Side-chain chemistry in a minibinder for a RelE/ParE family toxin

How does a small helical protein hold on to a surface where greasy side chains lie among charged ones? Covering hydrocarbon is usually favorable, while taking water away from a charge is costly unless a partner replaces it. That is the problem posed by this site on a type II toxin-antitoxin system RelE/ParE family toxin from the DPANN group, where leucines, isoleucines and a phenylalanine mingle with lysines and acidic residues.

Target sequence: MGVYKLIFDEVMIKQLKKIGKKTDLKNIVSKMLDKIEALGPDAGDLLDSRLKIYEMKMMHPPLRLYYKIVESKKEAYVFEYEMKTSEGKQQRTIDYIRDKMKSSES

Starting binder, 67 residues: MTDKERLEALVRRLVKENPTAPSMRVARMVVAEGGFDEDEYLLIMAAASAVAAGRPPSPLELLGKPD

Co-folded model of the target and the binder:
Amino acid sequence: MGVYKLIFDEVMIKQLKKIGKKTDLKNIVSKMLDKIEALGPDAGDLLDSRLKIYEMKMMHPPLRLYYKIVESKKEAYVFEYEMKTSEGKQQRTIDYIRDKMKSSES
Amino acid sequence: MTDKERLEALVRRLVKENPTAPSMRVARMVVAEGGFDEDEYLLIMAAASAVAAGRPPSPLELLGKPD
């Protein structure tokens, strides 16, 4: 039985504090996190096969949540969520996450 | 023991006592026993998950602070 331990980036921790008063977002994000904890890579869609970065998405609202799997430790690193406003902004978020991961690996 | 230290100890104890429970369930136990606001529940969940992964419950540092 694969249960993944959630590890939150500092950006995501601040986001979790902010949404504590927003019932709809709280419920949506909570369900996404439960799914990641239970299913890991199967919870979302693969964005970057080398870095093992995944995306969970909802269309209404257009919410995107980004996480990484370290299968050897059964860990899921949750980076942040955002409301998708454009393809360009989303790509900048993904690139930022990639840069953050490359910096910590050096 | 400070109030932060007591909360951390509560989180660590409930994680240890409920090793197979989802982090959300553990967080609800902490909120109920400690009398915390429902608005803090996701931060407490994040702390419980960190402890379960062998990491410090650093999310608790944000409890009670404004945005």

The structures and effects on binding described here are inferred by computation, and none has been measured.

In the starting model, the binder's third helix lies across target strand residues K5 to F8 and helical residues between I13 and K26. Its second helix meets target S30, L33 and E37, while its fourth helix and tail run past target I13 and K17. Each round makes a change to the current lead, meaning the best design so far.

Round 1. Q: What does R55→E do in the loop after the binder's third helix? A: It gives a poorer predicted binder. The arginine rests against target I7 and hydrogen-bonds to target Y77, whereas the glutamate finds no lasting partner. Binder M24 also loses touch with target L33. A shorter, negative side chain probably suits this spot badly because target E75 is nearby. The starting design remains the current lead.

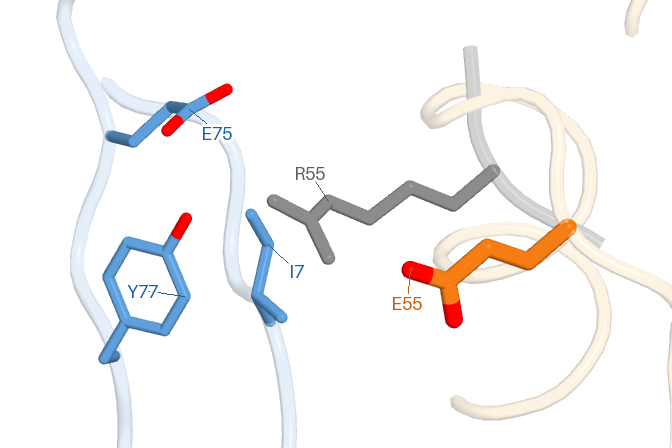
R55→E near target I7, E75 and Y77, with the old side chain in gray, the new one in orange and target residues in blue. Dashes in these pictures mark polar contacts in a single prediction; some don't hold up in repeat predictions, and the text doesn't count them.

Round 2. Q: How does the design fare with L62→Q in the fourth helix? A: It is a better predicted binder and becomes the current lead. Leucine lies against target I13, K14 and K17. Glutamine keeps the I13 contact, and both it and binder P66 gain backbone hydrogen bonds to K17, although binder A53 leaves target I7. A polar residue may sit more comfortably at this lysine-rich edge and let the tail settle.

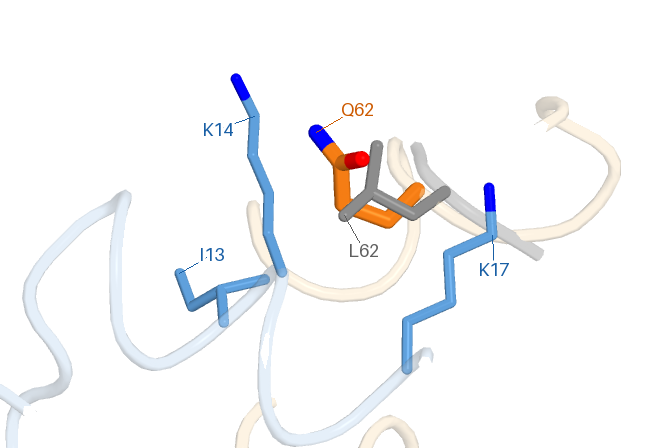
L62→Q beside target I13, K14 and K17.

Round 3. Q: What follows from E40→D, which shortens an acid in the third helix? A: The result is a better predicted binder, so D40 joins Q62 in the current lead. Neither acid makes a steady contact with the target in this comparison, and the contacts leave the gain unexplained.

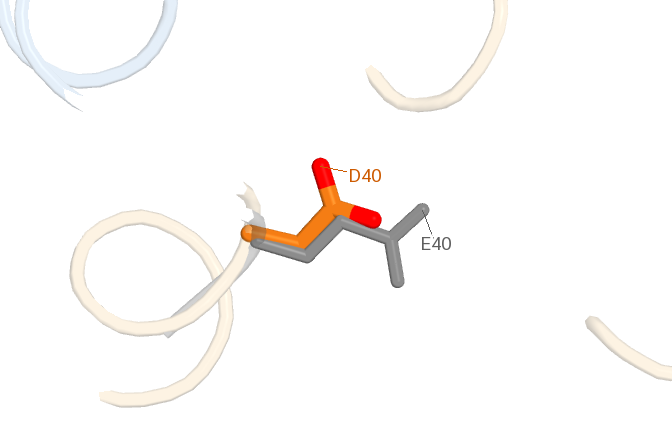
E40→D, with no target residue near enough to be drawn.

Round 4. Q: Suppose we make S23→W in the second helix? A: We get a far poorer predicted binder. Serine touches target M1 and hydrogen-bonds to target E37 through both backbone and side chain. Tryptophan merely leans on E37. Farther off, the salt bridge from binder E38 to target K26 disappears, as does the packing of binder L43 and S49 against target I13 and L6, respectively. The large ring seems to dislodge the binder as well as remove a polar anchor. S23 stays.

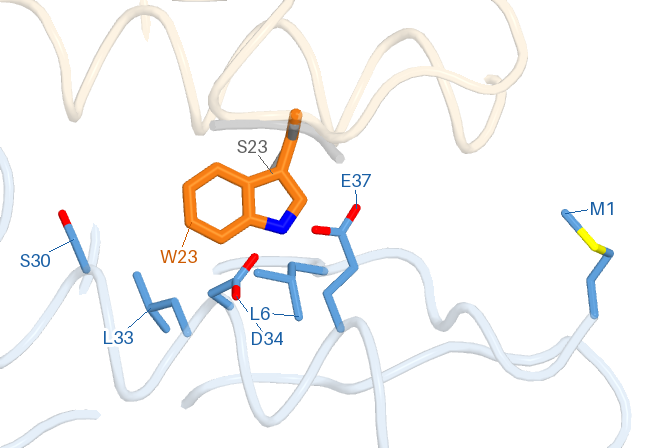
S23→W among target M1, L6, S30, L33, D34 and E37.

Round 5. Q: Where does L43→E, in the third helix, leave the design? A: It is a much poorer predicted binder, and L43 is kept. Leucine lies against target I13 and K17, plausibly using the hydrocarbon stem of that lysine. With glutamate, no bound arrangement can be modelled reliably, so there are no new contacts to read. The cost of putting a charge against I13 is a likely cause.

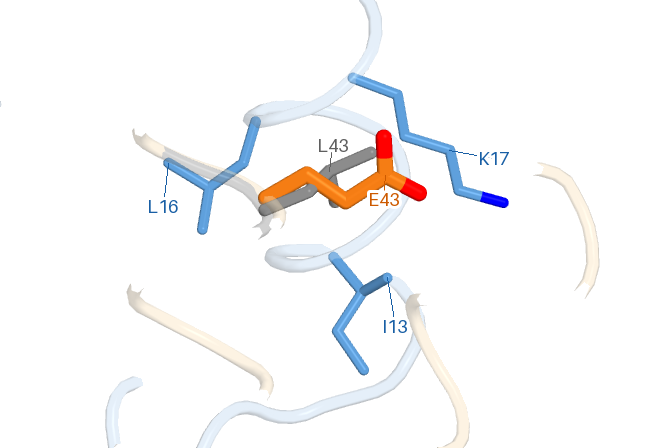
L43→E with target I13, L16 and K17.

Round 6. Q: What comes of reversing a charge in the tail with K65→D? A: This variant is a poorer predicted binder. The backbone of K65 hydrogen-bonds to target K17, while aspartate holds no steady contact. Salt bridges from binder D67 to target K17 and from binder E38 to target K26 also vanish. Even a backbone contact can depend on the side chain, perhaps through the shape of the loop. The current lead keeps K65.

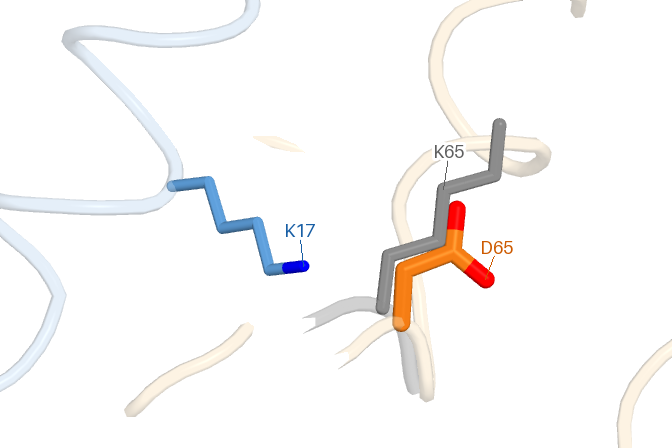
K65→D next to target K17.

Round 7. Q: Back in the fourth helix, what is the effect of Q62→Y? A: The design is about as good a predicted binder as before. In the current lead, glutamine hydrogen-bonds to target E10 and touches target I13. Tyrosine does both and also lies along target E10 and K14, but binder E38 loses its salt bridge to target K26. The extra contact brings no net gain, so Q62 stays.

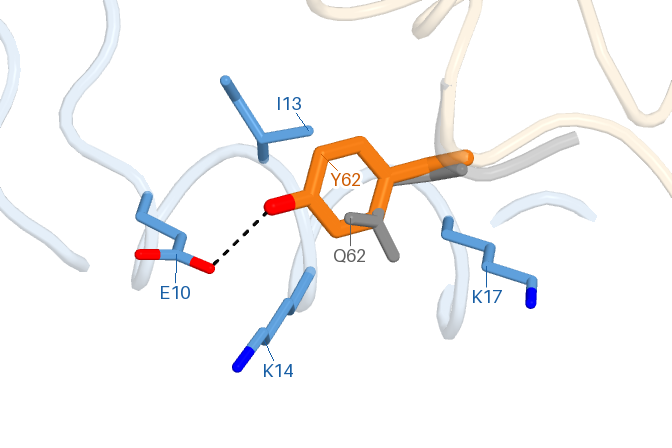
Q62→Y alongside target E10, I13, K14 and K17.

Round 8. Q: How does the second helix take M24→Q? A: The variant is neither a better nor a poorer predicted binder. Methionine touches target S30 and L33. Glutamine gives up L33 but stays against S30 and hydrogen-bonds to its backbone, while binder Y41 reaches target K26. These gains appear to offset the lost hydrophobic contact. M24 remains.

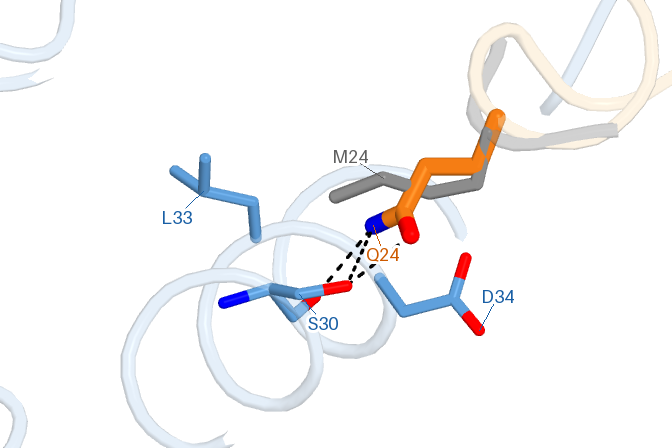
M24→Q facing target S30, L33 and D34.

Round 9. Q: What happens with S49→F, where the third helix crosses the target's strand? A: A far poorer predicted binder results. Serine sits against target L6 and hydrogen-bonds to its backbone. Phenylalanine touches target L6, F8 and E37 but cannot make that bond. Binder S23 also loses a hydrogen bond to E37, and binder M24 and A52 part from target L33 and K5, respectively. The ring probably wedges apart a close fit, and S49 is retained.

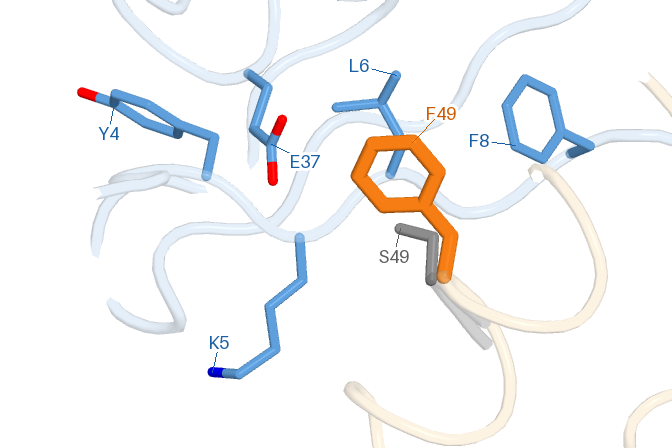
S49→F amid target Y4, K5, L6, F8 and E37.

Round 10. Q: And P59→W, in the fourth helix? A: It makes a much poorer predicted binder, so proline stays. Either residue touches target I13. Binder Q62 loses its own I13 contact, and binder L43 gains one with target L16. Such modest shifts hardly explain so large a drop, though proline's compact, rigid ring may help position this helix.

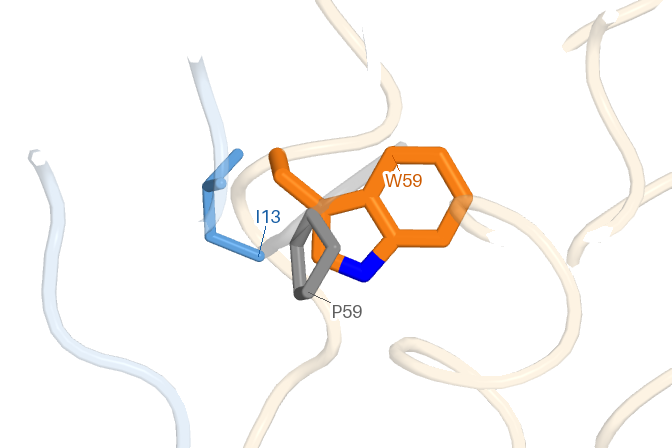
P59→W against target I13.

Round 11. Q: What does T20→N do in the loop before the second helix? A: It yields a comparable predicted binder. Threonine only grazes target M1 and G2, and asparagine only grazes M1, so little seems to be at stake in exchanging these small polar residues. The current lead keeps T20.

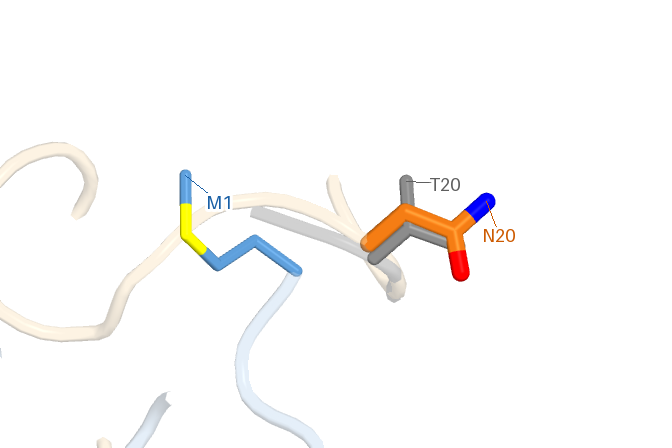
T20→N near target M1.

Round 12. Q: What should we expect of E38→K, a charge reversal in the third helix? A: As a predicted binder, the design is essentially unchanged. Glutamate forms a salt bridge with target K26, whereas the new lysine hydrogen-bonds to K26 through its backbone. The bridge may be worth little because water competes for both charges, which cautions against blaming earlier drops on its loss alone. E38 stays.

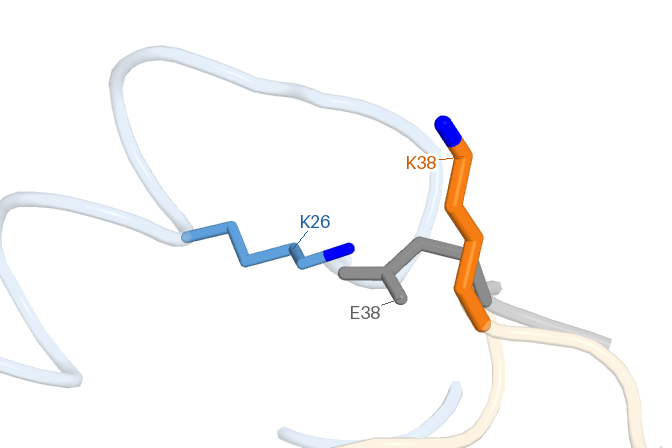
E38→K beside target K26.

Round 13. Q: How does L7→A, in the binder's first helix, turn out? A: It is a better predicted binder, and A7 is carried forward with D40 and Q62. Neither leucine nor alanine holds a contact with the target. Elsewhere, binder D40 gains a salt bridge to target K17 as binder D67 loses its own, and binder Q62 leaves target I13. The benefit is presumably indirect, perhaps a small shift in how the binder's helices sit together.

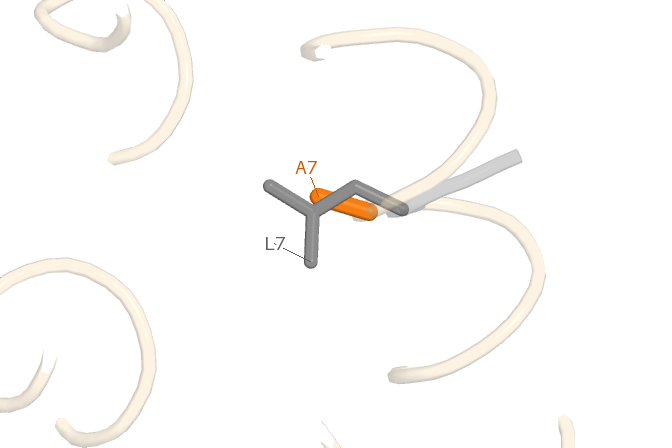
L7→A in the binder, with no target residue close enough to show.

Round 14. Q: What is the result of L42→E in the third helix? A: The design becomes a far poorer predicted binder. Leucine nestles among target L16, I19 and K26. Glutamate keeps those neighbors and adds a salt bridge to K26 and a hydrogen bond to target S30, while binder L43 and Q62 gain contacts too. The likely lesson is that new polar bonds do not repay the cost of burying a charge against L16 and I19. L42 is kept.

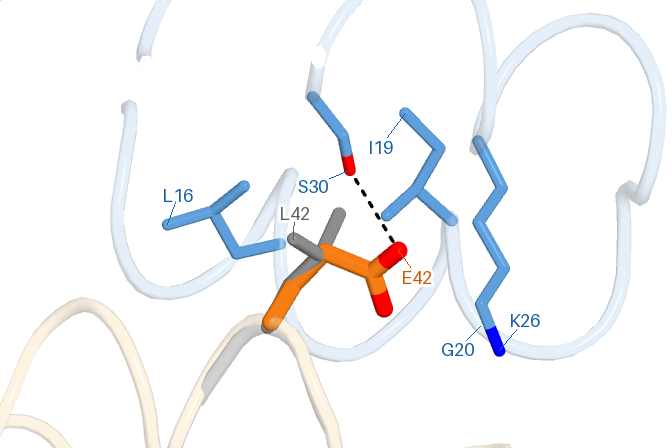
L42→E surrounded by target L16, I19, G20, K26 and S30.

Round 15. Q: Returning to the loop after the third helix, what about R55→Y? A: It is a similarly good predicted binder, and R55 stays. Arginine here touches target I7, hydrogen-bonds to Y77 and pairs with E75, but lies near the like charge of target K73. Tyrosine keeps the I7 contact and both touches and hydrogen-bonds to E75. Set beside the glutamate variant, this suggests that covering I7 and donating a hydrogen bond matter more than positive charge.

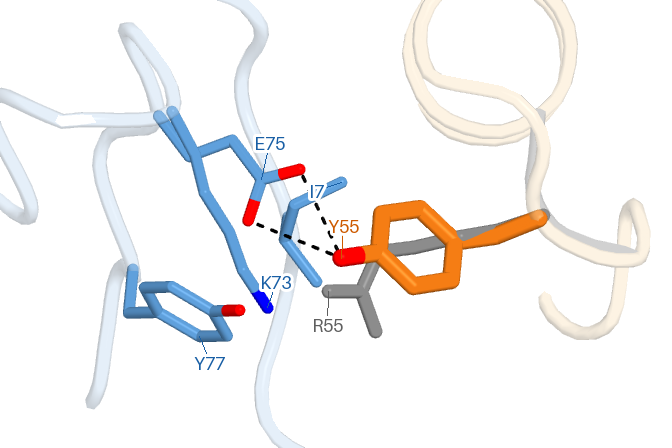
R55→Y with target I7, K73, E75 and Y77.

Round 16. Q: What does T20→N do now that the current lead carries A7? A: Once again it is no better or poorer a predicted binder. Threonine now shares a backbone-to-backbone hydrogen bond with target M1, while asparagine just brushes that residue. This bond at the end of the target chain apparently adds little. T20 is retained.

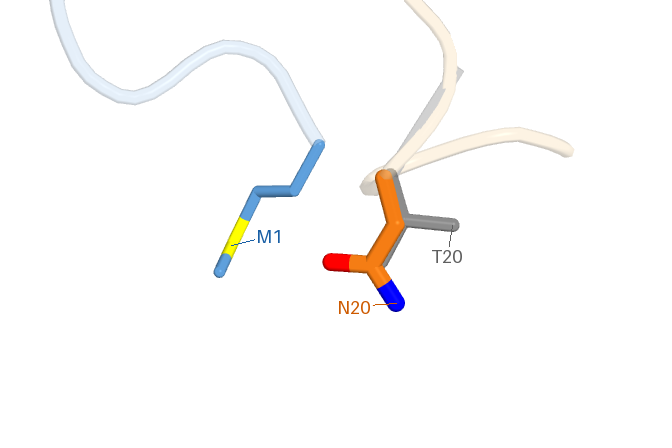
T20→N in the A7 design, beside target M1.

The best design overall carries L7→A + E40→D + L62→Q. It is a far better predicted binder than the start, and its interface is modelled with confidence.

Final sequence: MTDKERAEALVRRLVKENPTAPSMRVARMVVAEGGFDEDDYLLIMAAASAVAAGRPPSPLEQLGKPD

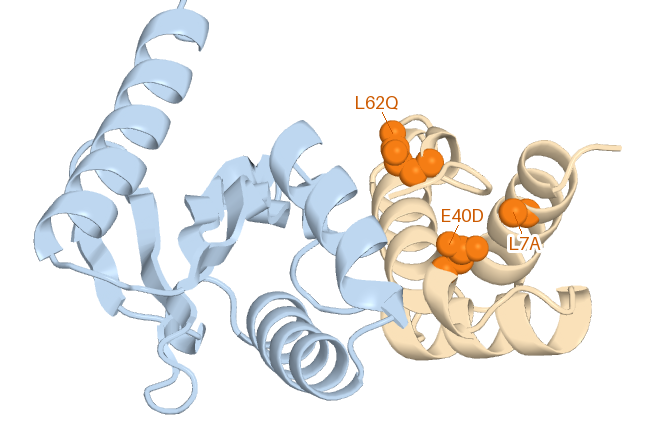
The whole final complex, with the target in pale blue, the binder in pale orange and the side chains of L7→A + E40→D + L62→Q as orange spheres.

What, then, does this target want? The predictions favor a hydrophobic center on the binder's third helix, with L42 against target L16 and I19, and L43 along target K17. Binder M45 and A46 cover target F8, though neither is varied here. Beside this center they favor small hydrogen-bonding residues, S23 for target E37 and S49 for the backbone of target L6, along with compact P59 at target I13.

At the edges, the predictions accept arginine or tyrosine at binder position 55, favor glutamine or tyrosine at 62, and prefer lysine to aspartate at 65. Binder positions 20, 24 and 38 tolerate the alternatives tried, while A7 and D40 help for less certain reasons. The predictions most strongly disfavor large aromatic rings at binder positions 23, 49 and 59, and glutamate at 42 or 43, however many target lysines lie nearby.